# Nanobody variants against an archaeal N-acetyltransferase

Target, an N-acetyltransferase from Archaea (possibly a single domain): MDEKVLHIGDEFLIRLAKGKYAHLEYHISADALYIDSTFVPDEYRGQGLADILTKAVIEYAKENNLKTVPVCSYAKLFFERHPEYQNLL

Starting nanobody, numbered sequentially along the chain: QVQLQESGGGLVQAGGSLRLSCAASGNISGISLLGWYRQAPGKEREFVAAIDSDGFPFYADSVKGRFTISRDNAKNTVYLQMNSLKPEDTAVYYCASFMPRYWGQGTQVTVSS

Computed backbone of the complex, before any changes:
Amino acid sequence: MDEKVLHIGDEFLIRLAKGKYAHLEYHISADALYIDSTFVPDEYRGQGLADILTKAVIEYAKENNLKTVPVCSYAKLFFERHPEYQNLL
Amino acid sequence: QVQLQESGGGLVQAGGSLRLSCAASGNISGISLLGWYRQAPGKEREFVAAIDSDGFPFYADSVKGRFTISRDNAKNTVYLQMNSLKPEDTAVYYCASFMPRYWGQGTQVTVSS
């Protein structure tokens, strides 16, 4: 498992195995980045992969002076669990 | 150093097909993900397709079903088969690696209506 985060198109990805990726999808509208979905295959859950992807997209939003809008349920919970990132909302 | 060399661009009528090639050379042992971006006049460079070393492809929604990316690891070459071309596909197409990021010089694709 390679924990490097890839940024391809409007997605952030982690390669887990042949043909298996954890991914986060987003879109940008106006001055905000919308975190639309996160997916981690069941057999890889509980390893913090979705947190890694979410932190990557937040850092990308910071670098581009974008606010973040957590659309998917995971992203909403992420900001609740991580008050240190709530200034980006 | 890594060099990415595109070829296969040109002028084609709408509904037609083109095949782009990208040959990678130099110190490429650490590069597993190669692909294509495009940039139309006055627009930002946008993702088109990518393929990993195992042949797993990624596509932008705008090209799914029309474009096919493939890879020949023995030749360190990536191909983009573009079918059912539309005028909005007109752009400079850039070969790219993703980690680390390298860019080719680009090849022009022009789709006339």
């Amino acid at each position: 498992m390679d924990e490097k985060v890839l940024h391809i198109g409007d997605e952030f990805l982690i390669r887990l195995a042949k043909g298996k990726y954890a991914h986060l999808e987003y879109h940008i509208s106006a001055d905000a980045l919308y975190i639309d979905s996160t997916f981690v295959p069941d057999e890889y859950r509980g390893q913090g992969l979705a947190d890694i992807l979410t932190k990557a997209v937040i850092e990308y939003a910071k670098e581009n002076n974008l606010k973040t809008v957590p659309v998917c349920s995971y992203a909403k919970l992420f900001f609740e669990r991580h008050p240190e990132y709530q200034n980006l909302l | 150093q890594v060099q990415l060399q595109e070829s296969g661009g040109g002028l084609v009528q709408a509904g037609g097909s083109l095949r782009l090639s990208c040959a990678a050379s130099g110190n490429i042992s650490g590069i597993s993900l190669l692909g294509w971006y495009r940039q139309a006049p006055g627009k930002e460079r946008e993702f088109v397709a990518a393929i990993d070393s195992d042949g797993f492809p990624f596509y932008a929604d705008s090209v799914k079903g029309r474009f096919t990316i493939s890879r020949d690891n023995a030749k360190n070459t990536v191909y983009l088969q573009m079918n059912s071309l539309k005028p909005e596909d007109t752009a400079v197409y850039y070969c790219a690696s993703f980690m680390p990021r390298y860019w080719g010089q680009g090849t022009q694709v022009t789709v006339s209506s």

All structures and binding outcomes here are computed predictions, with no affinity measurements behind them.

## p.Phe98Ser

Binder Phe98, in CDR3, packs against Ile8 on a target strand. What p.Phe98Ser does to predicted binding is weaken it. No reliable pose emerges, probably because a small polar serine cannot cover that hydrophobic side chain.

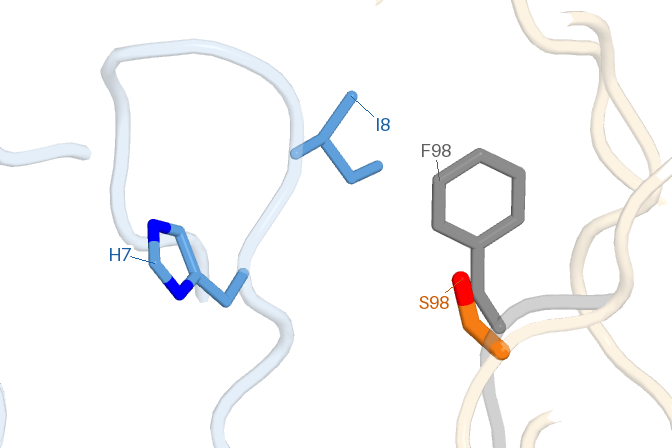
p.Phe98Ser overlaid on the earlier pose near target His7 and Ile8, with the old side chain gray, the new one orange and target residues blue. Each close-up shows one of several predicted models, with close polar atoms joined by dashes; a bond that most other predictions lack is treated as absent in the text.

## p.Phe58Met

Binder Phe58, in CDR2, rests on target Ile8, Leu13 and Tyr21. In a word, the prediction for p.Phe58Met is worse. Its placement is uncertain. Methionine is hydrophobic too, but may lack the flat, rigid surface needed to span these strand residues.

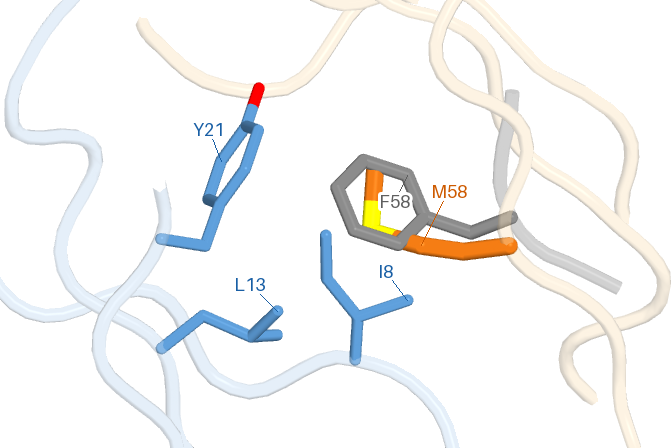
p.Phe58Met beside target Ile8, Leu13 and Tyr21.

## p.Asp54Gly

Binder Asp54, in CDR2, forms a salt bridge with target Arg15 and lies against target Lys18. The predicted effect of p.Asp54Gly is unfavorable for binding. The complex is poorly defined, plausibly because an acid leaves this basic patch and nothing replaces it.

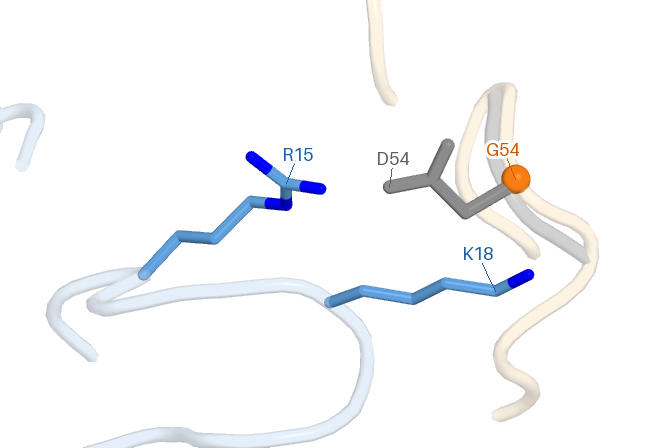
p.Asp54Gly overlaid on the earlier pose near target Arg15 and Lys18.

## p.Phe58Leu/p.Phe98Tyr/p.Met99Asp

Binder Phe58 and Phe98 share target Ile8, while Met99 in CDR3 touches target Lys4 and Leu6. Together these mutations weaken modelled binding. No dependable pose results. Disturbing both rings around Ile8 could be responsible, though no mutation is isolated.

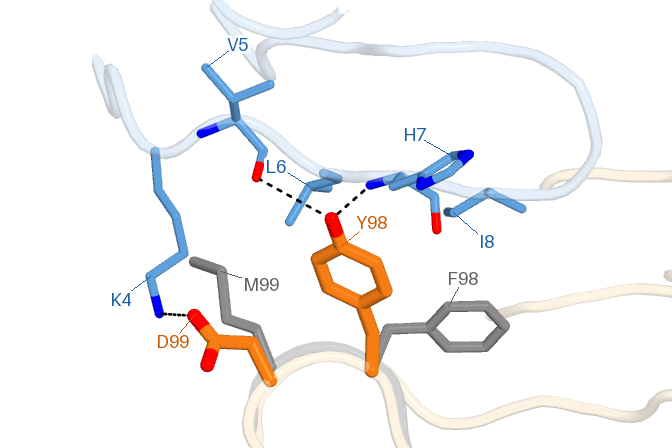
p.Phe98Tyr/p.Met99Asp beside the target stretch from Lys4 to Ile8.

## p.Asp52Ser/p.Asp54Tyr/p.Phe58His/p.Arg101Phe

Binder Asp52 (CDR2) and Asp54 both pair with target Arg15, and Asp52 hydrogen-bonds to target Tyr21. Phe58 covers the hydrophobic patch, and Arg101 (CDR3) grazes target His7. The computed verdict is worse. The variant has no clear docking position, perhaps because it loses both acids while making position 58 more polar.

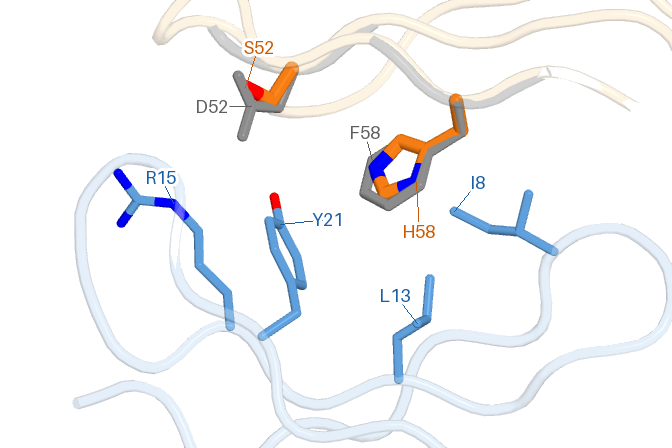
p.Asp52Ser/p.Phe58His overlaid on the earlier pose near target Ile8, Leu13, Arg15 and Tyr21.

## p.Asp54Leu/p.Phe98Tyr/p.Met99Val

These binder positions contact target Arg15 and Lys18, Ile8, and Lys4 and Leu6, respectively. The combined effect on predicted binding is unfavorable. The pose is unresolved. Leucine cannot form a salt bridge, though either CDR3 mutation may also contribute.

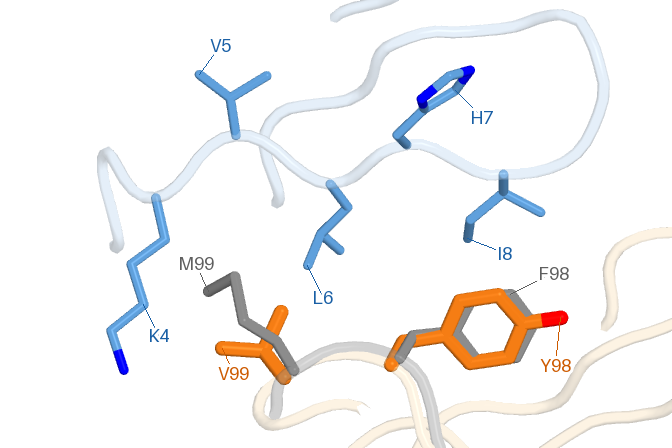
p.Phe98Tyr/p.Met99Val overlaid on the earlier pose along target Lys4 to Ile8.

## p.Asp52Asn/p.Asp54Thr/p.Phe56Tyr/p.Phe58Thr

This variant alters CDR2 at both acids facing target Arg15, at Phe58, and at Phe56, which lies on target Gly19 and Tyr21. What it does to expected binding is weaken it. No trustworthy complex emerges, and lost charge or lost hydrophobic cover could each account for that.

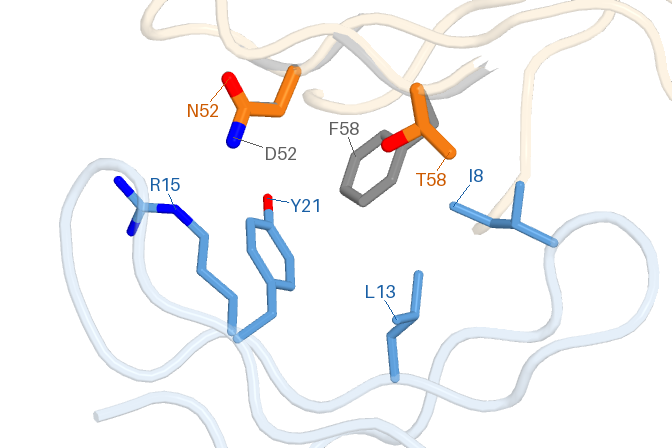
p.Asp52Asn/p.Phe58Thr overlaid on the earlier pose near target Ile8, Leu13, Arg15 and Tyr21.

## p.Phe58Pro

Here proline replaces the binder ring that spans target Ile8, Leu13 and Tyr21. Summed up, the prediction is worse. The binding mode is uncertain. Proline has little reach and may also distort the backbone.

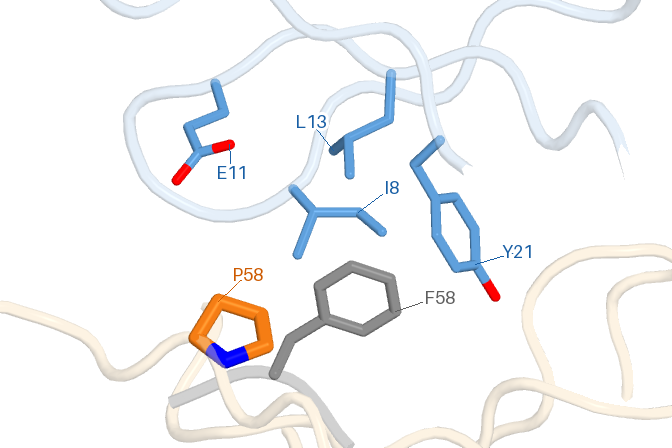
p.Phe58Pro beside target Ile8, Glu11, Leu13 and Tyr21.

## p.Phe98Leu

Leucine replaces the binder's CDR3 ring against target Ile8. The modelled effect is unfavorable for binding. The nanobody is not placed reliably, suggesting that this position needs phenylalanine's size or shape as well as its hydrophobicity.

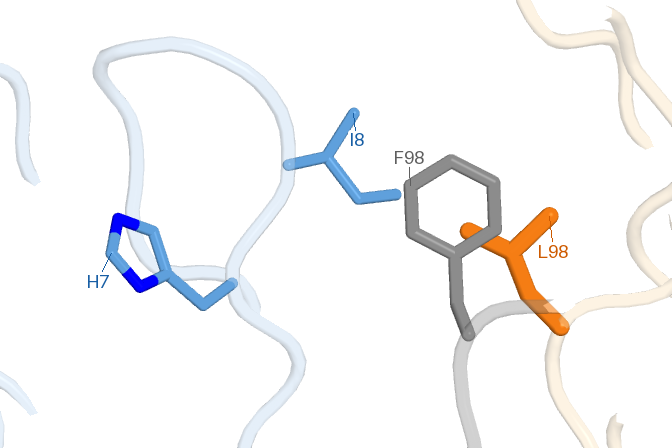
p.Phe98Leu beside target His7 and Ile8.

## p.Ala50Ser/p.Asp54Ser/p.Phe56Tyr/p.Met99Lys

Binder Ala50 (CDR2) brushes target Ile8, Asp54 pairs with target Arg15, Phe56 covers target Gly19 and Tyr21, and Met99 meets target Lys4 and Leu6. The mutations weaken predicted binding. No convincing pose appears. Removing an acid and putting lysine near target Lys4 may both be poor electrostatic matches.

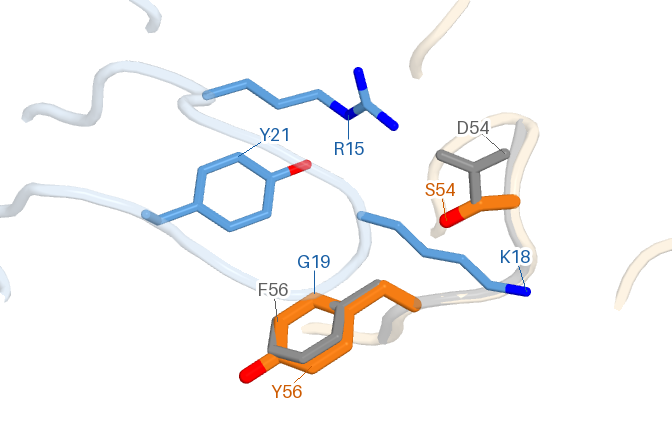
p.Asp54Ser/p.Phe56Tyr overlaid on the earlier pose near target Arg15, Lys18, Gly19 and Tyr21.

## p.Leu33Asn/p.Asp54Glu/p.Phe58Leu/p.Phe98Trp

Binder Leu33 (CDR1), Phe58 and Phe98 all contact target Ile8, while Asp54 pairs with target Arg15. The one-word prediction is worse. The pose is doubtful. Glutamate preserves the charge, so the reshaped surroundings of Ile8 are a likelier cause. The starting design remains the current lead.

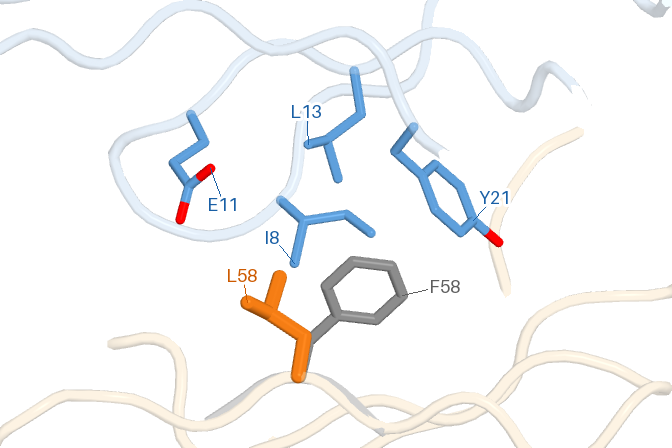
p.Phe58Leu overlaid on the earlier pose near target Ile8, Glu11, Leu13 and Tyr21.

## p.Met99Glu

Binder Met99 packs against target Lys4, in a loop, and Leu6, in a strand. The predicted effect of p.Met99Glu is favorable for binding, and this variant becomes the current lead. Glu99 still lies against Lys4 and adds a salt bridge to it, although the Leu6 contact goes. Glutamate likely suits lysine because it offers both a short aliphatic stretch and the opposite charge.

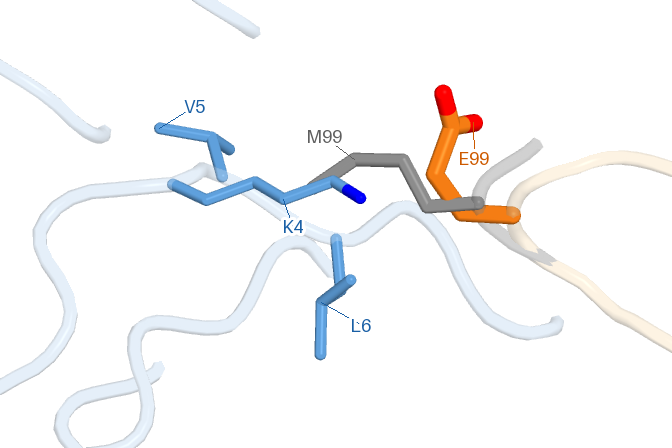
p.Met99Glu beside target Lys4, Val5 and Leu6.

## p.Asp52Ser

In the current lead, binder Asp52 hydrogen-bonds to target Tyr21. What p.Asp52Ser does to computed binding is weaken it sharply. No reliable pose remains. Serine is shorter and uncharged, and probably cannot replace the carboxylate as a partner for the tyrosine.

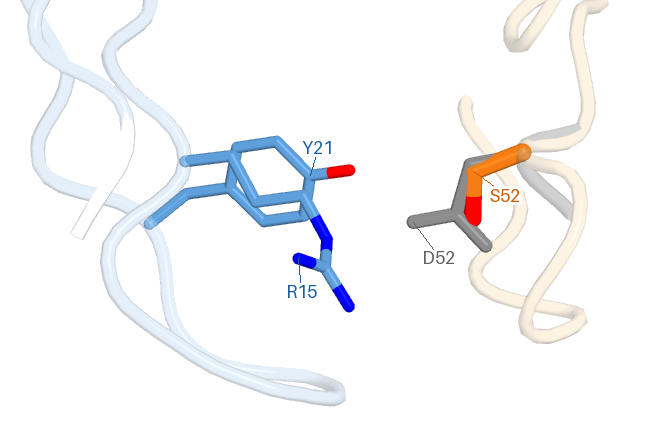
p.Asp52Ser overlaid on the earlier pose near target Arg15 and Tyr21.

## p.Ser32Tyr/p.Leu33Thr/p.Ser53Asp/p.Asp54Ala

Binder Ser32 (CDR1) and Ser53 (CDR2) make no stable target contact. Leu33 touches target Ile8, and Asp54 engages target Arg15 and Lys18. In a word, the prediction is better, and all four mutations join the current lead.

Asp53 takes over the salt bridge with target Arg15 and contacts Lys18. Tyr32 lies against Arg15, Ala54 keeps the Lys18 contact, and Thr33 only skims target Ile8 and Tyr21. Elsewhere, binder Glu99 gains contact with target Leu6, Phe56 leaves target Gly19 and Tyr21, and Phe58 also leaves Tyr21.

Asp54 thus seems dispensable when a neighbor supplies the acid, and an aromatic ring suits arginine's flat, charged end. No single mutation can take the credit.

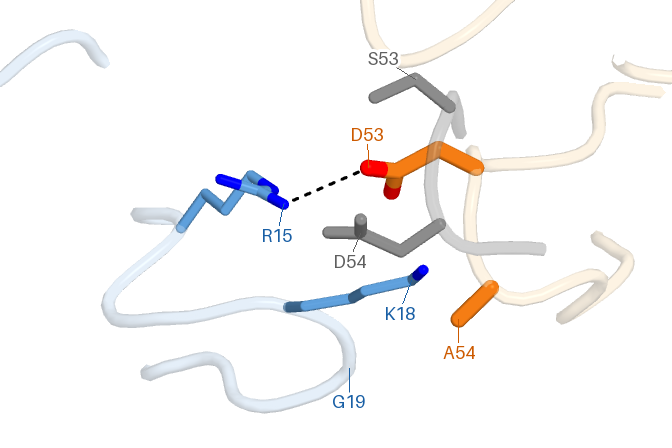
p.Ser53Asp/p.Asp54Ala beside target Arg15, Lys18 and Gly19.

## p.Phe56Ile

Binder Phe56 now has no lasting contact with the target. The modelled effect of p.Phe56Ile is favorable for binding, and it is carried forward. Ile56 packs against target Gly19. A compact, branched side chain may fit this loop's exposed backbone better than the ring does.

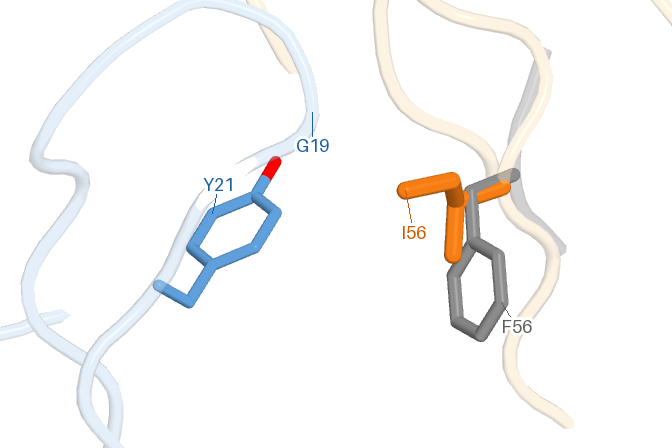
p.Phe56Ile beside target Gly19 and Tyr21.

## p.Thr33Asn/p.Asp52Tyr/p.Asp53Asn

Binder Thr33 lightly touches target Ile8 and Tyr21, Asp52 hydrogen-bonds to Tyr21, and Asp53 engages target Arg15 and Lys18. These mutations greatly weaken predicted binding, so the current lead stands. The complex cannot be placed with confidence. Removing both acids is the likely cause, consistent with the earlier sensitivity of Asp52, and tyrosine may also crowd the site.

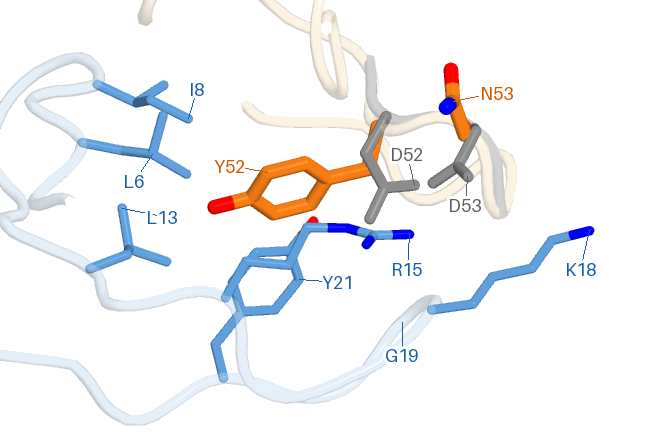
p.Asp52Tyr/p.Asp53Asn overlaid on the earlier pose near target Arg15, Lys18 and Tyr21.

## p.Ile28Thr/p.Ile31Leu/p.Pro100Lys

Binder Ile28 and Ile31 (CDR1) and Pro100 (CDR3) have no persistent target contacts. The computed verdict is better, and all three mutations are kept.

Thr28 and Leu31 still make no steady contact, and Lys100 only grazes target Lys4. Binder Glu99 exchanges its packing on Lys4 for a backbone hydrogen bond. Replacing proline may let CDR3 adjust, but the contacts do not clearly explain the gain.

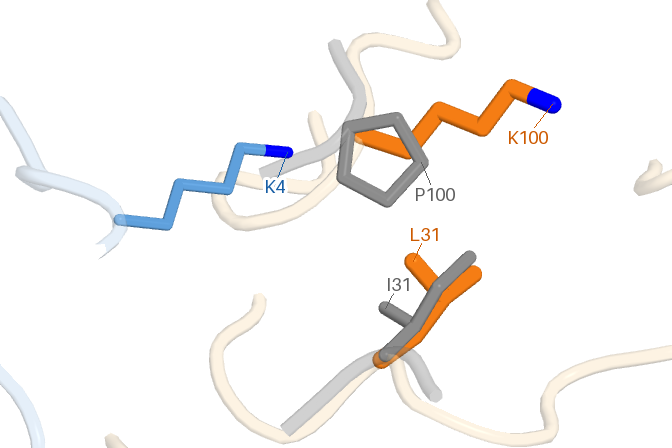
p.Ile31Leu/p.Pro100Lys with target Lys4.

## Final design

The best design carries p.Ile28Thr/p.Ile31Leu/p.Ser32Tyr/p.Leu33Thr/p.Ser53Asp/p.Asp54Ala/p.Phe56Ile/p.Met99Glu/p.Pro100Lys. It is predicted to bind far better than the start, with a confidently modelled interface.

Final sequence: QVQLQESGGGLVQAGGSLRLSCAASGNTSGLYTLGWYRQAPGKEREFVAAIDDAGIPFYADSVKGRFTISRDNAKNTVYLQMNSLKPEDTAVYYCASFEKRYWGQGTQVTVSS

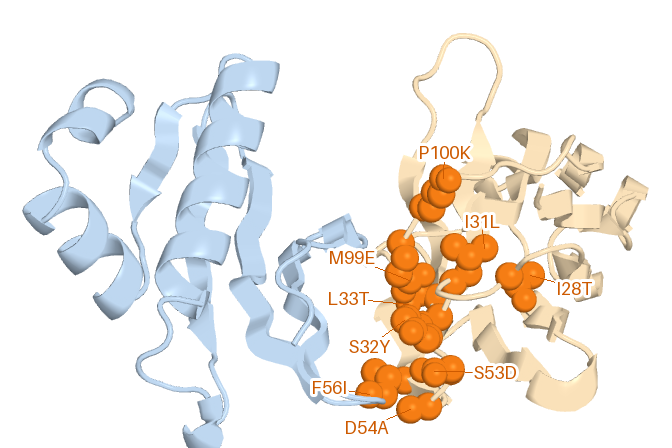
The final complex, with the target pale blue, the binder pale orange and side chains that differ from the start as orange spheres.

## What the target wants

The predictions favor hydrophobic cover around target Ile8, supplied by binder Phe58, Phe98 and framework Phe47, which is never mutated here. In the final model Phe47 also touches target Gly9, and Phe58 reaches target Glu11 and Leu13.

Beside that patch, they favor Asp52 for target Tyr21 and a nearby acid for target Arg15, finally Asp53. Tyr32 also meets Arg15 and Ala54 meets target Lys18, though neither is tested alone. Isoleucine at binder position 56 suits target Gly19, and glutamate at 99 suits target Lys4 and Leu6.

The models argue against replacing Phe58 or Phe98, even with other hydrophobic residues, against giving up Asp52, and against removing the acid that pairs with target Arg15 without supplying another.